Q: The target is an F5/8 type C domain-containing protein from oysters (Ostreidae), or possibly one domain of it.

Target sequence: MIYSLYVIFKQENLSRRPTTVLTQSSTYHAQTASIANDGDVQTNEQHCAHTAHNHPKAWLQVDFGHSYSINNVKIYYRKEGNEMKDWKQFRFRQFYLDVSNSSATHTPTSQKTRCYTDNTTAPDLPPNIIAITCKQTARYVIVETTYDAPEDEITGAILEICEIEVYGNQALKSN

Starting minibinder: SLSPAELRALYDEKLREYQDHQAEIIARFPGALTNPRGFSPDKYAAYRRERAKHRGYQRAALRVDDLM

Backbone model:
Amino acid sequence: MIYSLYVIFKQENLSRRPTTVLTQSSTYHAQTASIANDGDVQTNEQHCAHTAHNHPKAWLQVDFGHSYSINNVKIYYRKEGNEMKDWKQFRFRQFYLDVSNSSATHTPTSQKTRCYTDNTTAPDLPPNIIAITCKQTARYVIVETTYDAPEDEITGAILEICEIEVYGNQALKSN
Amino acid sequence: SLSPAELRALYDEKLREYQDHQAEIIARFPGALTNPRGFSPDKYAAYRRERAKHRGYQRAALRVDDLM
């Protein structure tokens, strides 16, 4: 009895479900959003999704196709090379994690539910691997930023997410 | 008030202005951050002023985006 109930609430990585679709606001070359849910957690550039340069806002969206009970999100952000200047983690400052029942293309940022805001300011760097508690029922998980890093010669908001894992279970609807 | 089509057109105009200014910064200040100590103080100050102006273009685009 208790063992069976425990199995029902087991957390799985919802990003790896075959019905989950990733999109992003723009794409730099061939570094499409689906790289961020291919199961490869390596963080060198070629293993990361990459939004295009020259945009005032960047987002990556995880669409489960259904509403799920989300528990936590783990993000693997680009980090490569041996020196801090080679690490693009300054692009990851002040990102926010939102959830929604409507897609990012149809929902302004102000209308999404905020789970997390990174408060890292220059010259500090956020960790490139971060785990975030987010206990929400939602269909969409969105990582978004408008941060323009002062260390970056390329202006604008850019996201380079190498993997996003969303742990949760099928929603037992709680009102 | 603007229609959804008018908001899209306004956003596209603000985005173009933002992107044009980004291209200007890149063209005028190559290497500003990869070798910052190699820039003269006057050139670096000009770069900082243009980066600050660029945030104004960004804010203008984001204000329209938030209405959509």

A: All structures here are computer models, and the binding outcomes are predicted from them rather than measured.

Q: What does F29V/H54R do to the binder?

A: It is predicted to improve binding and becomes the working design. In the binder's second helix, H54 rests against target T155 and hydrogen-bonds to it. The longer, positively charged R54 still leans on T155, but forms a hydrogen bond to target N54 and a salt bridge to target D148. Binder R37 also picks up target E151 and E153. Loop position 29 has no lasting contact before or after, so the arginine is the likelier contributor, though this mutant cannot separate the swaps.

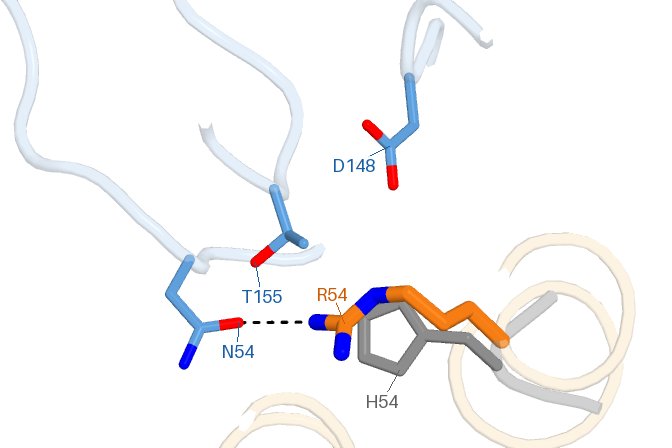
H54R beside target N54, D148 and T155, with the old side chain gray, the new one orange and target residues blue. The close-ups each come from a single predicted structure, whose polar contacts are dashed; the text goes by what most predictions agree on, which may be fewer bonds.

Q: How does Q22M/A52V/R63E fare?

A: It is strongly disfavored by the calculation, which finds no reliable placement for the binder. Q22, in the first helix, lies against target N54 and T155 and hydrogen-bonds to the latter, a bond methionine is poorly suited to make. Binder A52 and R63 have no regular target partners. Any of the swaps could be responsible.

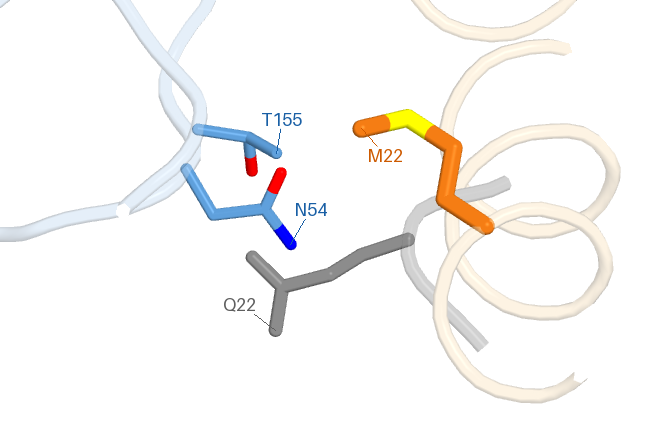
Q22M near target N54 and T155, with the mutant laid onto the earlier design's pose.

Q: And R51V/A52V?

A: This mutant is a far poorer predicted binder, with no dependable complex. R51, in the second helix, forms a salt bridge with target D148, hydrogen-bonds to the backbone of A149 and D152, and touches T155. A short, nonpolar valine cannot supply those polar links, which may explain the result, although A52V comes along too.

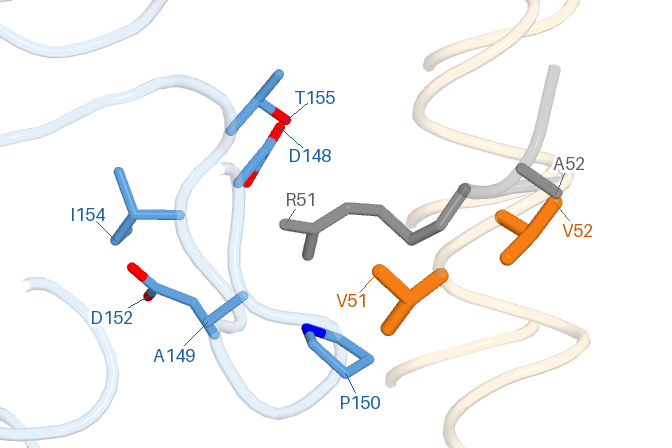
R51V/A52V with target D148, A149, P150, D152, I154 and T155.

Q: What about V29F, restoring the original loop residue?

A: It outperforms the working design in silico and replaces it. Neither side chain holds on to the target, and binder R37, Y47 and R48 actually lose contacts with target E151, D152 and P150, respectively. The contacts do not explain the gain. The working design now differs from the start only by H54R, so that swap is favored on its own.

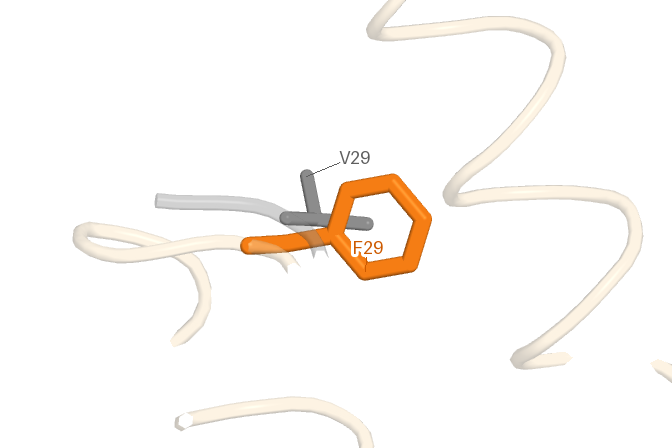
V29F, with the old binder laid onto the new pose and no target residue close enough to draw.

Q: What happens with Y18N/Q19S/Q58F?

A: Binding is predicted to be severely impaired, and the binder's position becomes uncertain. In the first helix, Y18 covers target N54, H55 and P56, while Q19 hydrogen-bonds with target N54. In the second, Q58 bonds to the backbone of target P56 and T146. The swaps remove a broad ring, shorten one polar side chain and make another nonpolar, so the damage cannot be assigned to just one.

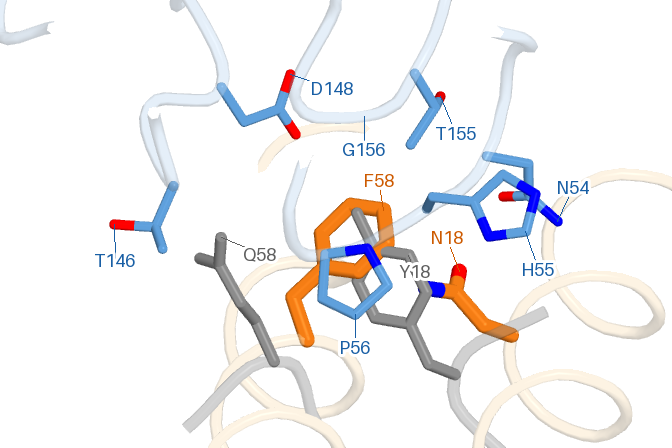
Q58F and Y18N with target N54, H55, P56, T146, D148, T155 and G156.

Q: What does Q22M do alone?

A: Predicted binding is about unchanged, and the working design stays. Methionine gives up the hydrogen bond to target T155 but nestles against both N54 and T155. The binder also loses Q19's backbone bond to target N54 and R37's salt bridge to target E153. Nonpolar contact may offset these losses, and the glutamine's hydrogen bond appears dispensable.

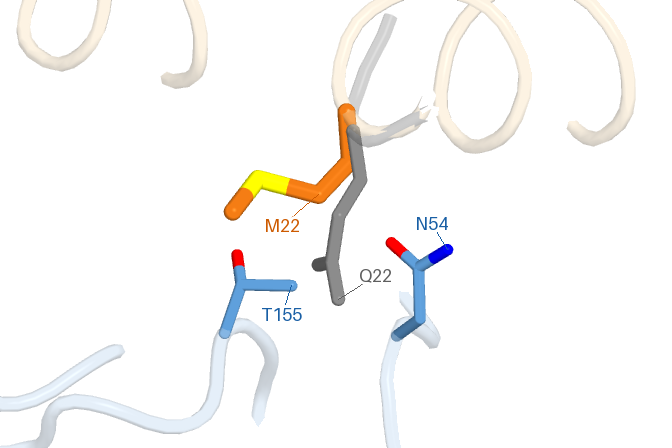
Q22M beside target N54 and T155.

Q: How about L15K/Y18R/A61S?

A: It underperforms badly in silico, yielding no trustworthy arrangement of the two proteins. Binder L15 and Y18 from the first helix and A61 from the second all meet target P56. Proline's ring offers a nonpolar surface, so surrounding it with charged and hydroxyl-bearing side chains plausibly spoils the fit.

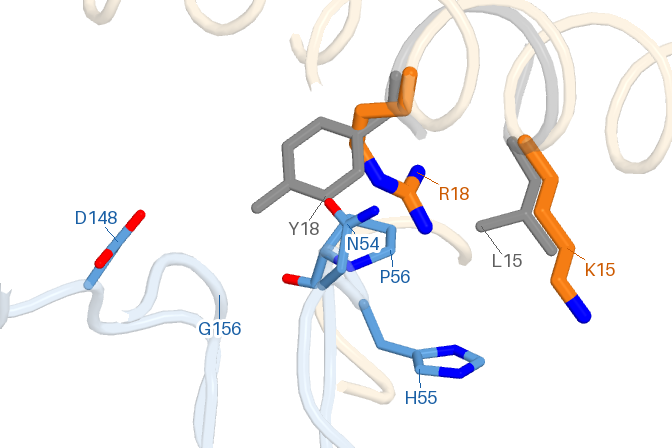
Y18R and L15K near target N54, H55, P56, D148 and G156, with the mutant laid onto the earlier design's pose.

Q: And A61G by itself?

A: The calculation disfavors it heavily and cannot settle on a bound position. Alanine's methyl group sits against target P56. Glycine removes that group and tends to loosen helices, so either a gap at the interface or a less stable second helix could be the cause.

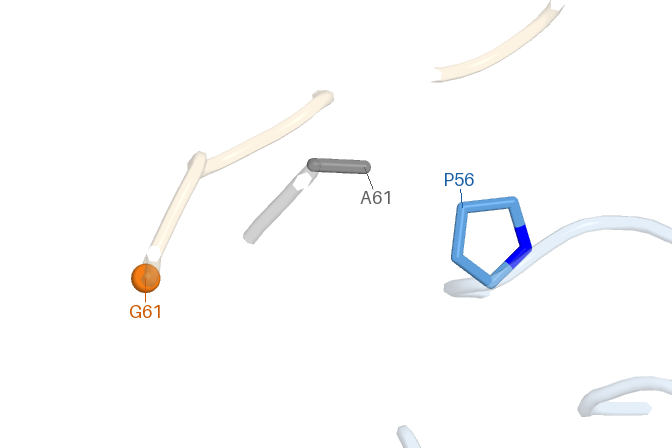
A61G near target P56, with the mutant laid onto the earlier design's pose.

Q: What comes of L15Y/Q19W?

A: The mutant is a poorer predicted binder. Y15 keeps leucine's contact with target P56 and adds contact and a hydrogen bond with H55. W19 also reaches H55, but lacks glutamine's side-chain bond to the backbone of target N54. Meanwhile binder A61 leaves P56, and R54 loses its bond to target T155. The bigger rings may gain local contact at the cost of seating the second helix.

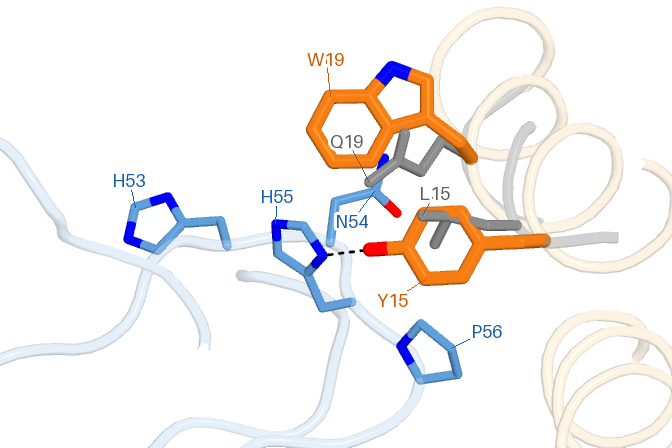
Q19W and L15Y with target H53, N54, H55 and P56.

Q: How does L62F compare?

A: It is predicted to impair binding greatly. This second-helix position touches target P56, K57 and T146 with either residue. Binder Y18 and R54 gain polar links to target D148, but A61 loses P56, and P36 and R37 lose target E153. The rigid ring may nudge the binder out of place, though the contacts only partly account for so large a drop.

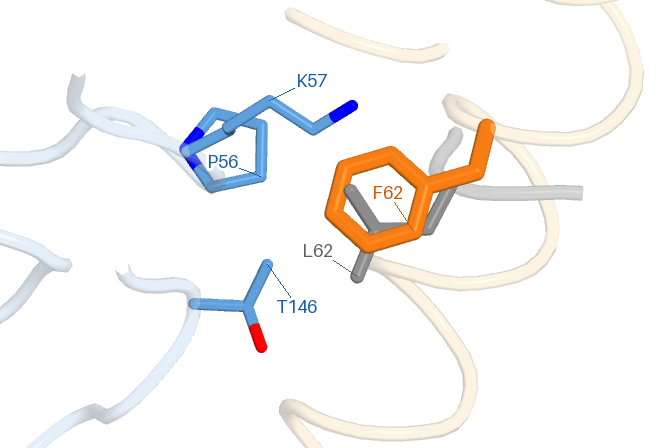
L62F against target P56, K57 and T146.

Q: What is the result for S40P/R54H/D66E?

A: It underperforms in silico. Histidine at binder position 54 retains target T155 but drops the hydrogen bond to target N54. Near the binder's C-terminus, D66 only grazes target T109, whereas the longer E66 touches P108 and S110 and hydrogen-bonds with T109 and S110. Loop position 40 stays off the interface, and binder P36 and R37 lose target E153. Undoing H54R is a plausible cause, and the new peripheral bonds do not rescue the mutant.

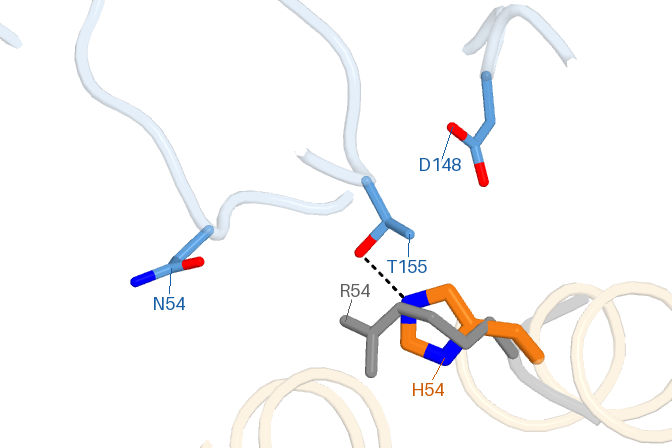
R54H beside target N54, D148 and T155.

Q: And Y18F/Q19H/D66R?

A: This combination is disfavored by the calculation. F18 covers target N54, H55 and P56 as tyrosine does, and H19 still bonds to the N54 backbone, although the bond from its own backbone disappears. R66 has no persistent partner, and binder L62 loses target K57. These modest changes do not single out a cause.

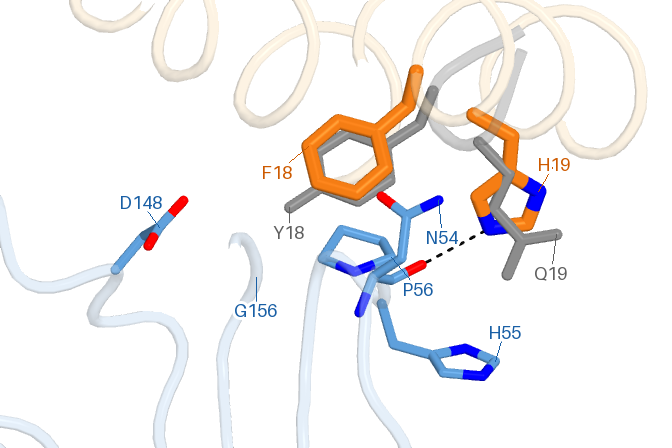
Y18F and Q19H with target N54, H55, P56, D148 and G156.

Q: What does Q22L give?

A: A much poorer predicted binder, whose placement is unreliable. Leucine cannot reproduce Q22's hydrogen bond to target T155, but methionine is tolerated without it. Shape is the likelier explanation: glutamine and methionine have slender, flexible chains, while branched leucine may fit badly beside target N54 and T155.

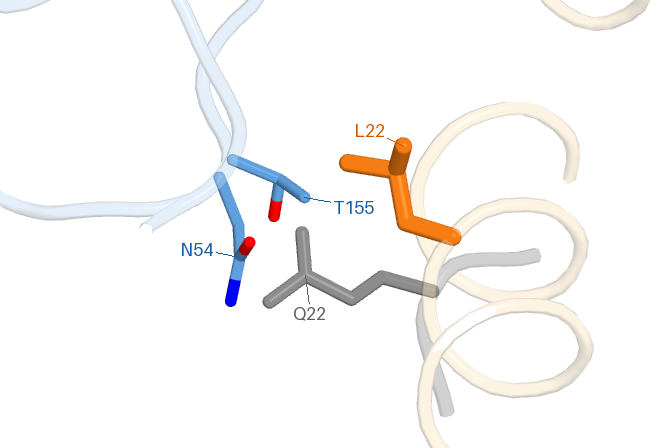
Q22L beside target N54 and T155.

Q: How does R51E/R54T/L62A turn out?

A: It falls far behind in silico, with no convincing complex. E51 puts a negative charge where arginine pairs with target D148, probably inviting repulsion. T54 may be too short to span target N54 and T155, and A62 offers less surface to target P56, K57 and T146. Their separate costs are unknown.

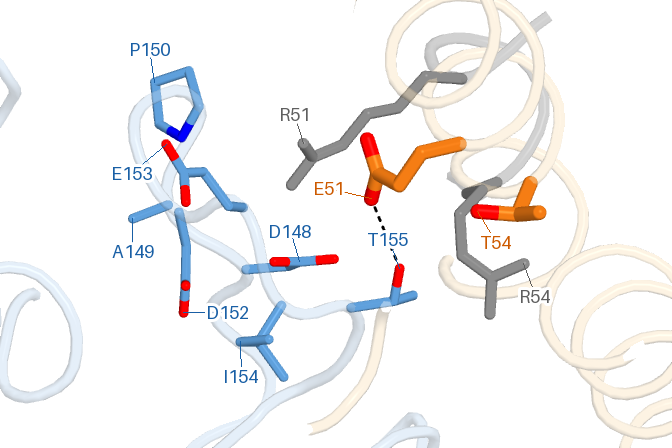
R51E and R54T with target D148, A149, P150, D152, E153, I154 and T155.

Q: What about L33F/R51A/Q58L?

A: The calculation strongly disfavors it and leaves the binding position unresolved. The binder's loop residue L33 only brushes target E153 and I154. The more obvious sacrifices are R51's polar links to target D148, A149 and D152, and Q58's bonds to the target backbone at P56 and T146. Neither alanine nor leucine can replace those.

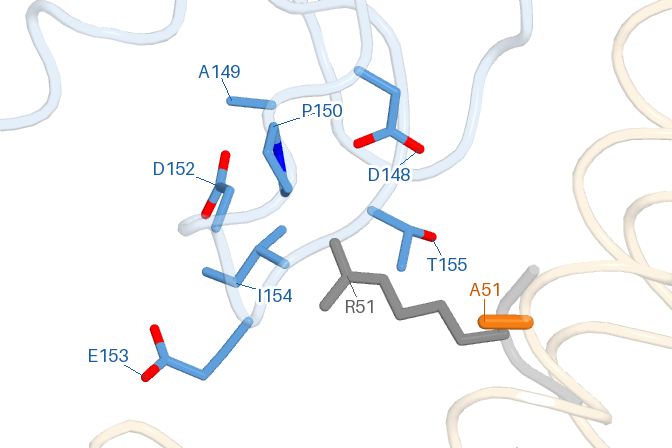
R51A near target D148, A149, P150, D152, E153, I154 and T155, with the mutant laid onto the earlier design's pose.

Q: And R37K/R51S?

A: A large loss of binding is predicted. In the binder's loop, K37 keeps the positive charge but not the salt bridge to target E153. S51 loses all of arginine's contacts and makes none in return. Binder L33 and T34 move against E153, while R54 loses its bond to target N54. The target's acidic loop seems to be left without an adequate grip.

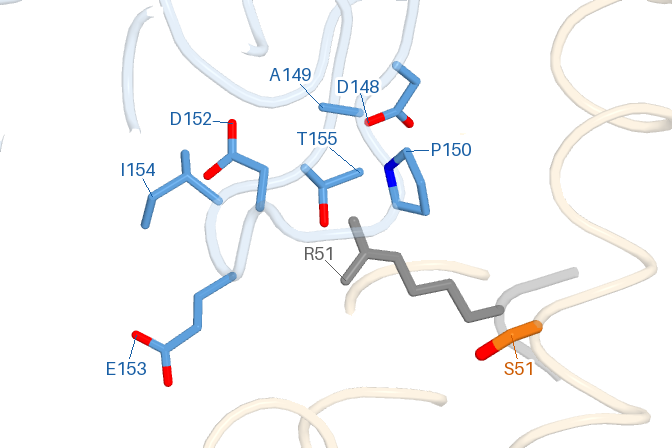
R51S with target D148, A149, P150, D152, E153, I154 and T155.

Q: What happens with Q22M/R51V/A52V?

A: It is predicted to improve binding and becomes the working design. M22 lies against target N54, I154 and T155. V51 gives up arginine's polar network and touches target E153, while V52 stays off the target. Binder I25, L33 and Y47 now gather around target I154, although R37's salt bridge and R54's bond to T155 are lost.

A nonpolar cluster seems to replace the charged grip. Q22M alone is neutral and R51V/A52V is strongly disfavored, suggesting that the swaps cooperate. That earlier pair is made with V29, however, so the restored F29 may also matter.

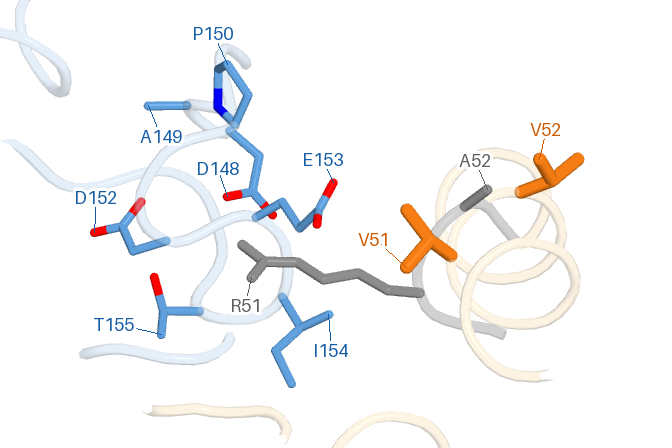
R51V/A52V with target D148, A149, P150, D152, E153, I154 and T155.

Q: How does Y18T/I25V/D66L fare?

A: It underperforms by a wide margin in silico, and no credible complex emerges. Threonine cannot match Y18's coverage of target N54, H55 and P56, and shortening I25 in the first helix probably thins the cluster around target I154. D66 only skims target P108, T109 and S110, making it a less likely cause.

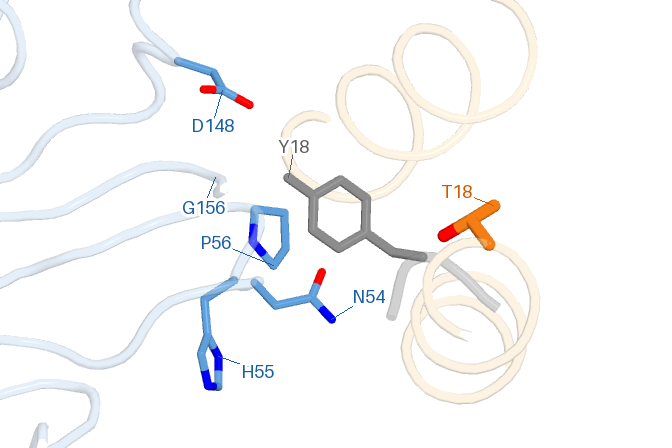
Y18T near target N54, H55, P56, D148 and G156, with the mutant laid onto the earlier design's pose.

Q: Which design is best overall?

A: The one carrying Q22M/R51V/A52V/H54R. It is a far better predicted binder than the start, and its interface is modeled with confidence.

Final sequence: SLSPAELRALYDEKLREYQDHMAEIIARFPGALTNPRGFSPDKYAAYRREVVKRRGYQRAALRVDDLM

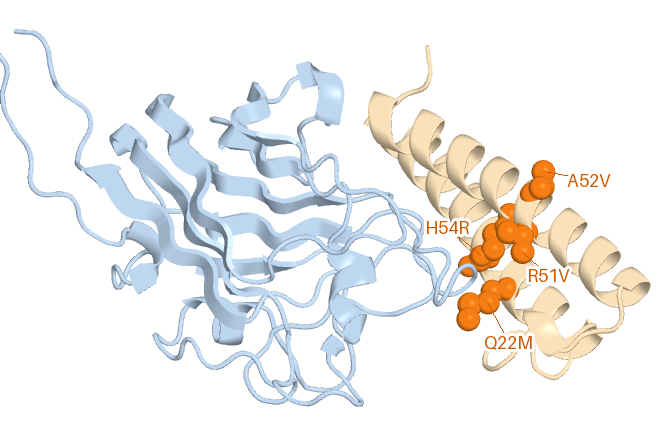
The whole final complex, with the target pale blue, the binder pale orange and side chains that differ from the start as orange spheres.

Q: What does this target want from a binder?

A: The predictions favor a close fit around two target loops. At target P56, they favor leucines at binder positions 15 and 62, alanine at 61 and an aromatic ring at 18, best supported as tyrosine. Polar residues border this patch: binder Q19 and R54 hydrogen-bond to target N54, Q58 bonds to the backbone of P56 and T146, and D65 pairs with K57.

Around target I154, they favor a largely nonpolar cluster of binder M22, I25, L33 and Y47, with R54 bonding to the I154 backbone. Binder V51, Y47 and R48 meet target E153 alongside. Position 51 works as arginine, or as valine in the company of M22 and V52, and F29 is preferred to valine despite making no contact.

The predictions argue against glycine at 61, phenylalanine at 62 and leucine at 22, each tested alone. From combined swaps, they also discourage small or charged residues at 18, bulky rings at 15 and 19 together, nonpolar replacements for Q58, and removing R51 without a compensating contact.